# An antibody Fv against a phage helix-turn-helix domain

The starting design was an antibody Fv that sat mainly by its light chain on a helix-turn-helix DNA binding domain protein from unclassified Caudoviricetes. All structures and outcomes here were computed, and none was tested experimentally.

Target sequence: MTNPSMGRAGGIDKKRPSVQFAGMDDKKLLDEITTYCGASGMKPSTLGLKALGNSRFVDRLKRRIDKSEEDAATVRAFMRDNPPAPRPTTRRRK

Starting design: VH: EVQLQQSGPELVKPGASVKMSCKASGYTFTKYNMHWVKQKPGQGLEWIGFINPQTGYIKYNEKFKGKATLTSDKSSSTAYMELSSLTSKDSAVYYCARLDDDTAGLAYWGQGTTLTVSS VL: DVLMTQTPLSLPVSLGDQASISCRSSQSLVMSDGDTYLEWYLQKPGQSPKLLIYKASNRASGVPDRFSGSGSGTDFTLKISRVEAEDLGVYYCFQLYDLPYTFGGGTKLEIK

In silico complex, binder last:
């Protein structure tokens, strides 16, 4: 939830809270919105416009969730493909 | 019925400030954002921003940040816009407007407040 | 910012003519939920703007069926099948797709 209010130079949303926790809160909100819109018949864009004056709110929420999942997949792939080098042991000592 | 009644015309000198009002009736004031729109004489319309009267949340068109200040008073069902450091470029008709539930379009408009900035 | 470009700036007509007004946006106005946030307004002299068309093609309450909106994506058209004297004024397109919300420059519908 934190991050993104930084100015320029790649945005203020520089990473660093756990991607897992951010995605979980956003996914929970999207679930709630989906349920509300299903029950009310209101389109998600209308909900964003009425509640926040921002008709793109839900679309941007979805995009944020997708980006977080993509970033998580990329980081996991890097770690899998670049395992830590074994640290030197002191086998000469014993 | 939904009505938005705006304050009367203003004639002011450059450098002054003016605060105009938009009194709402016929609906629950705090349930809807109030939008503001500028129209220069004989020219087009510009969206200024909105205020959420329930929460006080405000969004400005960047072009109007520092020029316009939006406030509201729940107890009088009135939205306000203050314009500061007035110049002749601020001479315009200013409208308040509200979205309609069914269309999500600006279906309700005030009659407009004419601001003339003259030395 | 989404730029809204209207053409023509002035449209002279005779009463009873068909009229067609174009609005082009600098980016698509279609949401993932299918709604297109393009509106048309008419402003008669000395009056506030009046909503005519919302979500590109739907007539607002009380708007005669001689008005029709069409288009999607970035290209939009307002048509008036038989112009009447009460239709004269300035027409604006308006997008509620992305902040800051923006109007087109207007098209003045006037008598030849």

Numbering is sequential along each chain. Binder residues carry a heavy-chain or light-chain label, and unlabelled residues are the target's.

CDR-L1 lay across the helix beginning at Pro44 and reached Asp59. CDR-L3 followed the Gly53–Ser55 loop to Arg56 and Arg60, while the heavy chain met Leu49, Lys50, Leu52 and Gly53. Each trial was built on, and compared with, the best design so far, called the template.

## The light-chain loops and Lys50

Heavy-chain N33H with light-chain M31W gave a large loss in predicted affinity. No reliable pose emerged. Light-chain Met31 had nestled against Ser45, Ser55 and Arg56, where an indole may be too bulky, though the histidine could also be responsible.

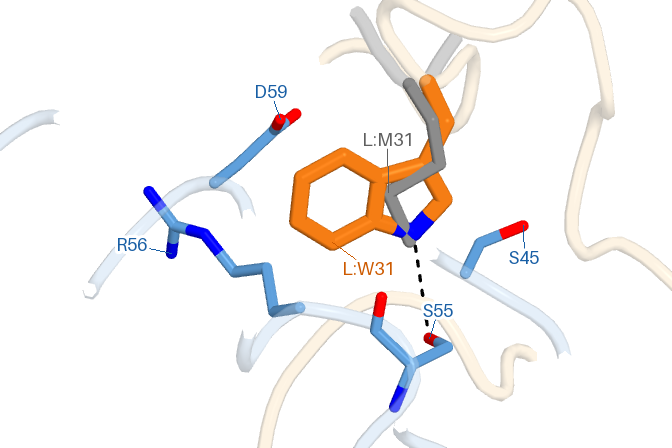
Light-chain M31W beside target Ser45, Ser55, Arg56 and Asp59, with the old side chain gray, the new one orange and target residues blue. The close-ups each come from a single predicted structure, whose polar contacts are dashed; the discussion ignores those that don't recur across predictions.

With heavy-chain D101E and light-chain L99P in place, the binder roughly matched the template in the predictions. Glutamate kept the salt bridge to Lys50 and added packing there and on Leu49. Proline largely gave up the leucine's contact with Asn54, so the changes may have cancelled.

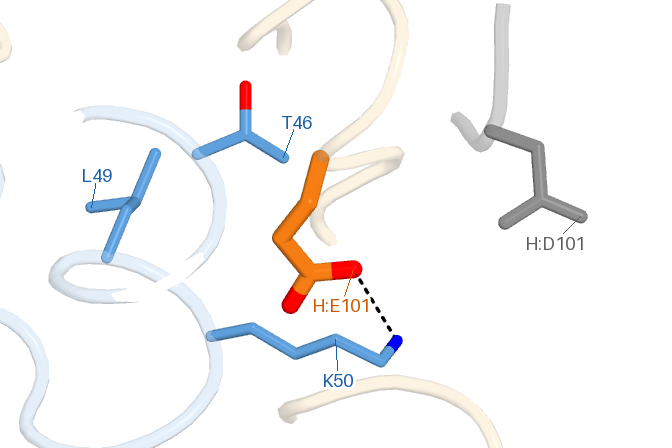
Heavy-chain D101E near target Thr46, Leu49 and Lys50, with the old binder laid onto the new pose.

Once heavy-chain A104G and light-chain S32N/D33H/L96M were introduced, the modelled interaction weakened sharply. The complex could not be placed with confidence. Light-chain Asp33 had hydrogen-bonded to the backbone and side chain of Ser45, and a carboxylate suits the start of a helix, making its removal a plausible cause.

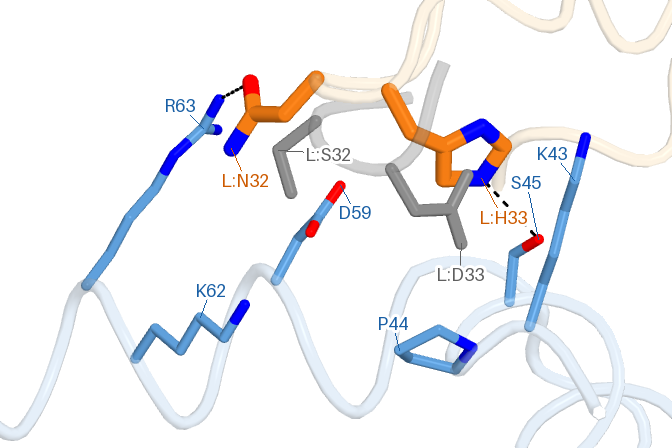
Light-chain D33H and S32N near target Lys43, Pro44, Ser45, Asp59, Lys62 and Arg63.

Under light-chain L96I/D98E, predicted binding was essentially unaffected. Isoleucine still touched Leu49 and bonded through its backbone to Ser55. Glutamate kept the salt bridges to Arg56 and Arg60, suggesting that either acid serves there.

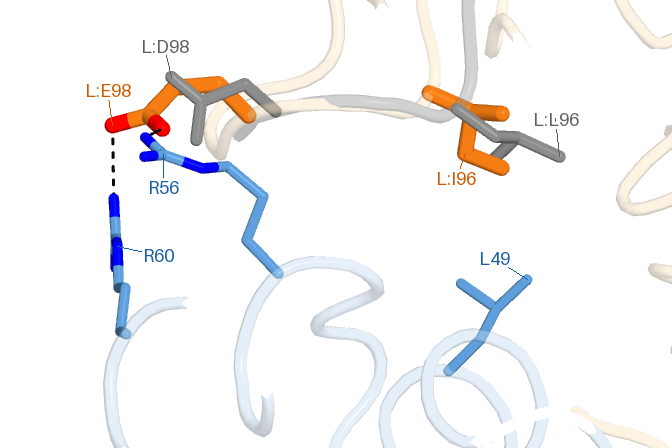
Light-chain D98E and L96I with target Leu49, Arg56 and Arg60.

Light-chain K55M/Y97F brought a loss in predicted affinity. Phenylalanine retained the tyrosine's contacts with Ser55 and Arg56, and the lysine had only grazed Thr46. Light-chain Leu96 came off Leu49, but otherwise the contacts explained little.

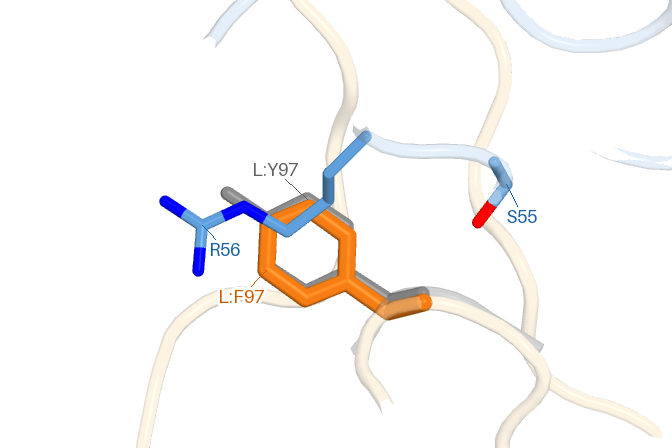
Light-chain Y97F beside target Ser55 and Arg56.

## Around Ser45 and Ser55

Light-chain M31L/Y101H improved the computed affinity and became the template. Leucine covered the same patch as methionine, perhaps with less flexibility to lose. Histidine kept the hydrogen bond to the Gly53 backbone but dropped the tyrosine's contacts with Leu49 and Ser55. Nearby, light-chain Tyr97 gained a hydrogen bond to Arg56. Neither swap could be credited alone.

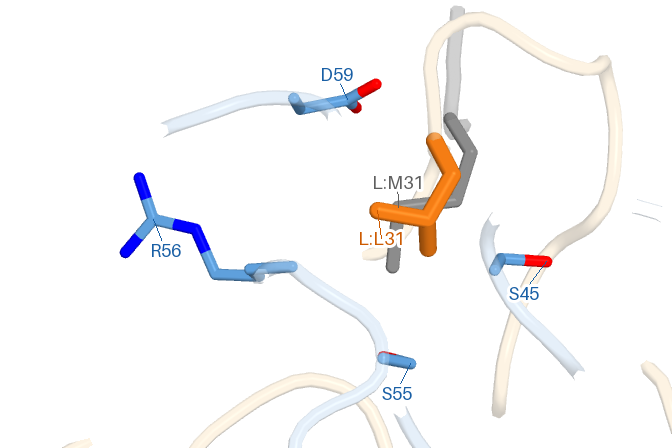
Light-chain M31L among target Ser45, Ser55, Arg56 and Asp59.

With heavy-chain N33L and light-chain Y37F, the binder was predicted to outperform the template, and both swaps were carried forward. Phenylalanine lost the hydrogen bonds to Ser45 and Thr46 but still lay against Ser45, Leu49 and Ser55, so the ring probably mattered more than its hydroxyl. Leucine gave up the asparagine's bond to the Lys50 backbone, while heavy-chain Asp101 gained a backbone bond to Lys50.

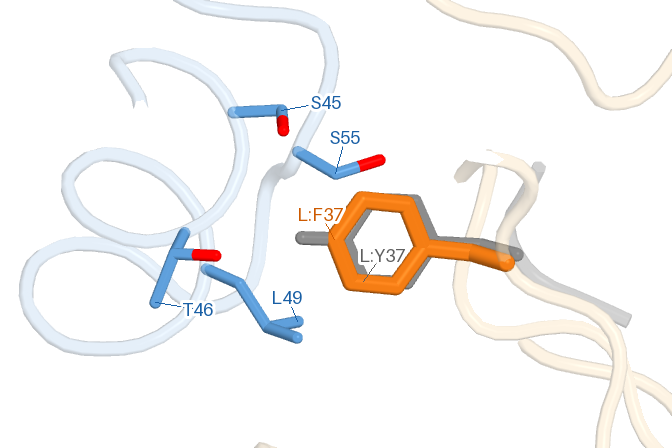
Light-chain Y37F with target Ser45, Thr46, Leu49 and Ser55.

Once light-chain D33I/F37L was introduced, the predicted interaction became far weaker. No trustworthy pose remained. Isoleucine cannot reproduce the aspartate's side-chain bonds to Ser45, and leucine lacks the ring's broad face, so either could have undone the fit.

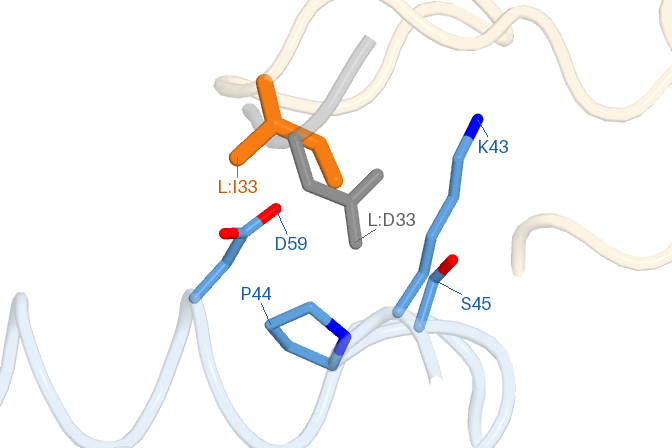
Light-chain D33I near target Lys43, Pro44, Ser45 and Asp59.

## Lys43, Asp59 and the surface between them

Heavy-chain N52M/D101T with light-chain S32N/D35E left modelled binding about the same. Threonine and glutamate lost the salt bridges to Lys50 and Lys43 respectively, suggesting that neither was essential. Asparagine kept the serine's hydrogen bonds to Asp59 and added packing, while methionine made no lasting contact.

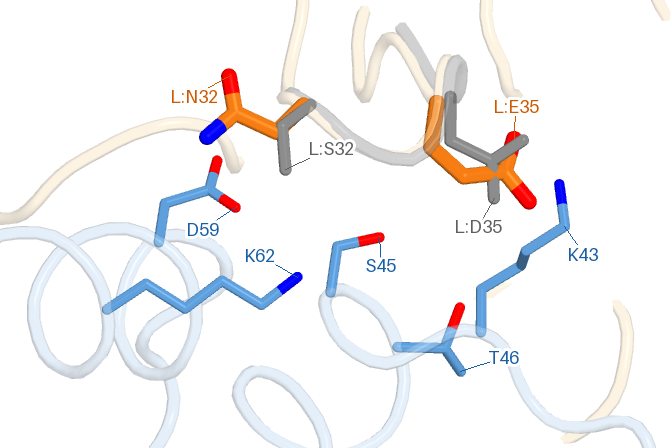
Light-chain D35E and S32N with target Lys43, Ser45, Thr46, Asp59 and Lys62.

Light-chain L31T/D35I gave near parity in predicted affinity. Threonine traded packing on Arg56 for a hydrogen bond to Ser45. Isoleucine rested against Lys43 without a salt bridge, again implying that this charge pair was dispensable.

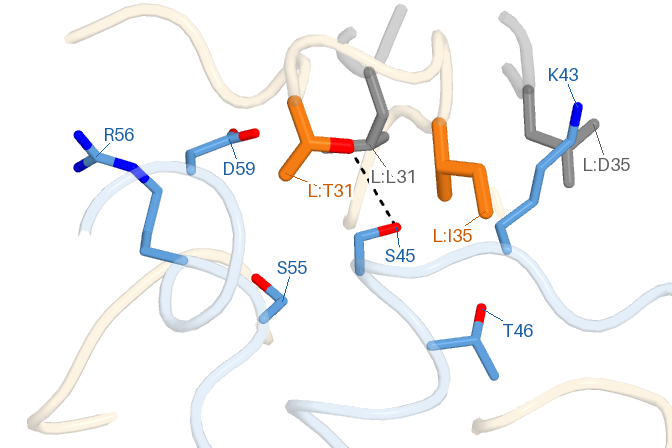
Light-chain L31T and D35I with target Lys43, Ser45, Thr46, Ser55, Arg56 and Asp59.

Heavy-chain F50T with light-chain L31K severely compromised the computed affinity. Threonine scarcely reached Leu52, where the ring had covered both Leu52 and Gly53. Lysine bonded to Ser55 but brought a positive charge close to Arg56. Lost packing and repulsion may both have contributed.

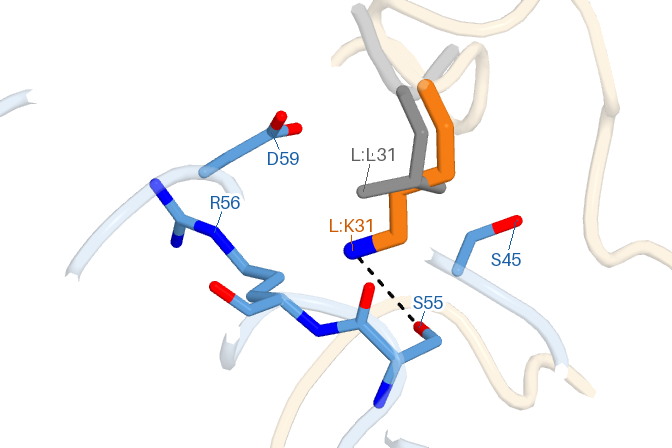
Light-chain L31K beside target Ser45, Ser55, Arg56 and Asp59.

With light-chain D33T/L96V, the binder fell far below the template in the predictions. Valine preserved the leucine's contacts, whereas threonine held none of the aspartate's with Lys43, Pro44 and Ser45. That pointed to light-chain Asp33 as an anchor, although it was never swapped alone.

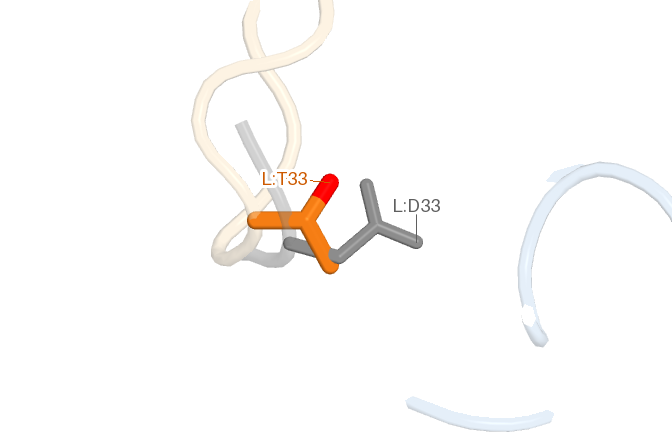
Light-chain D33T, with the old binder laid onto the new pose and no target residue close enough to draw.

## Arg56, Thr46 and the heavy-chain edge

Once heavy-chain D101Q and light-chain Y97S were introduced, the modelled interaction weakened. Glutamine lost the Lys50 salt bridge, as threonine had earlier without evident cost. The likelier cause was serine, which made backbone bonds to Ser55 and Arg56 but lacked the tyrosine's packing on the arginine.

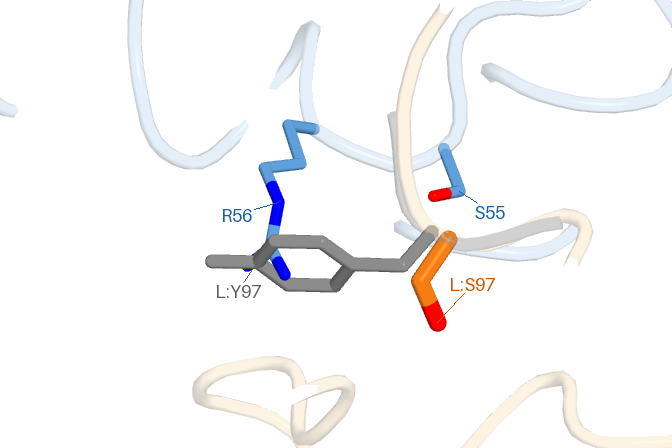
Light-chain Y97S beside target Ser55 and Arg56.

Under heavy-chain Y57F/G105A and light-chain D35N/A56V, predicted binding was favoured, and this design became the template. Asparagine exchanged the Lys43 contacts for hydrogen bonds to Ser45 and Thr46, the partners relinquished with light-chain Y37F. Phenylalanine loosened from Leu52, and the alanine and valine made no steady contact. The new bonds were a plausible explanation, but no variant isolated them.

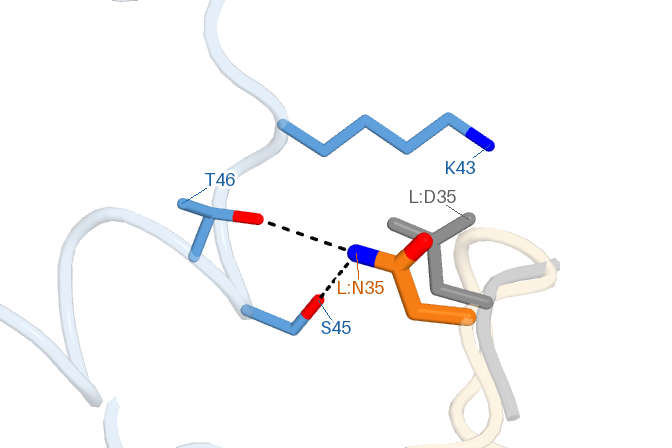
Light-chain D35N with target Lys43, Ser45 and Thr46.

Heavy-chain F50Y/L99P with light-chain N35G/F37D produced a steep drop in predicted affinity. Proline abandoned Leu49 and Lys50, glycine lost the bonds to Ser45 and Thr46, and aspartate replaced the ring's packing with a hydrogen bond to Ser55. Tyrosine kept its predecessor's packing and bonded to the Leu52 backbone, so the other swaps seemed more likely to blame.

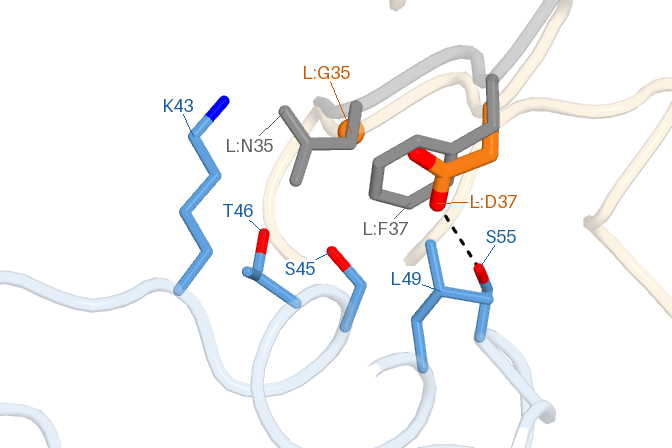
Light-chain F37D and N35G with target Lys43, Ser45, Thr46, Leu49 and Ser55.

Heavy-chain L33Q/N52L/F57Y with light-chain V30L roughly conserved the computed affinity and was not kept. Glutamine bonded to the Leu49 and Lys50 backbone, and tyrosine settled on Leu52, while the new leucines made little or no contact. Heavy-chain Leu99 came off Leu49, possibly offsetting those gains.

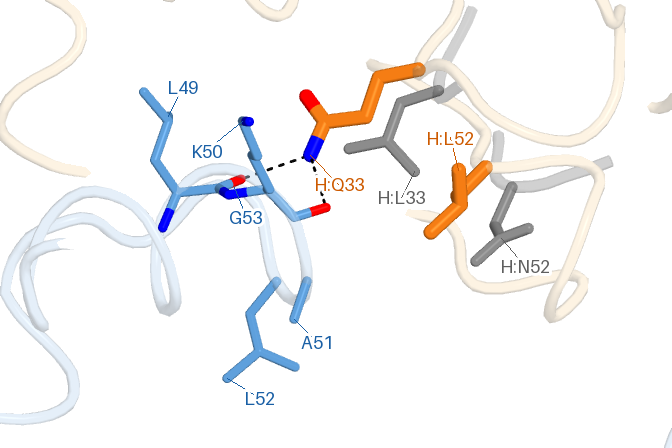
Heavy-chain L33Q and N52L near target Leu49, Lys50, Ala51, Leu52 and Gly53, with the old binder laid onto the new pose.

## The whole interface

The best design overall carried heavy-chain N33L/Y57F/G105A and light-chain M31L/D35N/Y37F/A56V/Y101H. Its predicted binding was far better than the start's, with a confidently modelled interface.

Final design: VH: EVQLQQSGPELVKPGASVKMSCKASGYTFTKYLMHWVKQKPGQGLEWIGFINPQTGFIKYNEKFKGKATLTSDKSSSTAYMELSSLTSKDSAVYYCARLDDDTAALAYWGQGTTLTVSS VL: DVLMTQTPLSLPVSLGDQASISCRSSQSLVLSDGNTFLEWYLQKPGQSPKLLIYKVSNRASGVPDRFSGSGSGTDFTLKISRVEAEDLGVYYCFQLYDLPHTFGGGTKLEIK

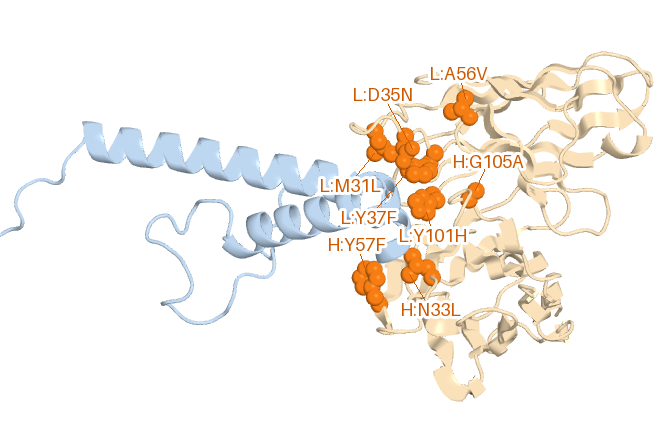
The final complex, with the target pale blue, the binder pale orange and side chains that differ from the start as orange spheres.

Because the swaps came in groups, the preferences at each position are inferences. On the light chain, the predictions favour Asp33 at the start of the target's helix, a Phe37 ring over Ser45, Leu49 and Ser55, and a modest uncharged side chain such as Leu31 beside Arg56. Light-chain Asn35 suits the hydroxyls of Ser45 and Thr46, and light-chain Ser32, or asparagine, suits Asp59.

In CDR-L3, they favour an aliphatic residue at 96 against Leu49, tyrosine at 97 against Arg56, an acid at 98 facing Arg56 and Arg60, and histidine at 101 bonding to the Gly53 backbone. Heavy-chain Phe50 and Leu99 supply hydrophobic cover for Leu52 and Leu49, while the salt bridges to Lys43 and Lys50 appear optional.

The predictions argue against replacing light-chain Asp33, putting great bulk or positive charge at light-chain 31, and removing the rings at light-chain 37 and 97 or heavy-chain 50.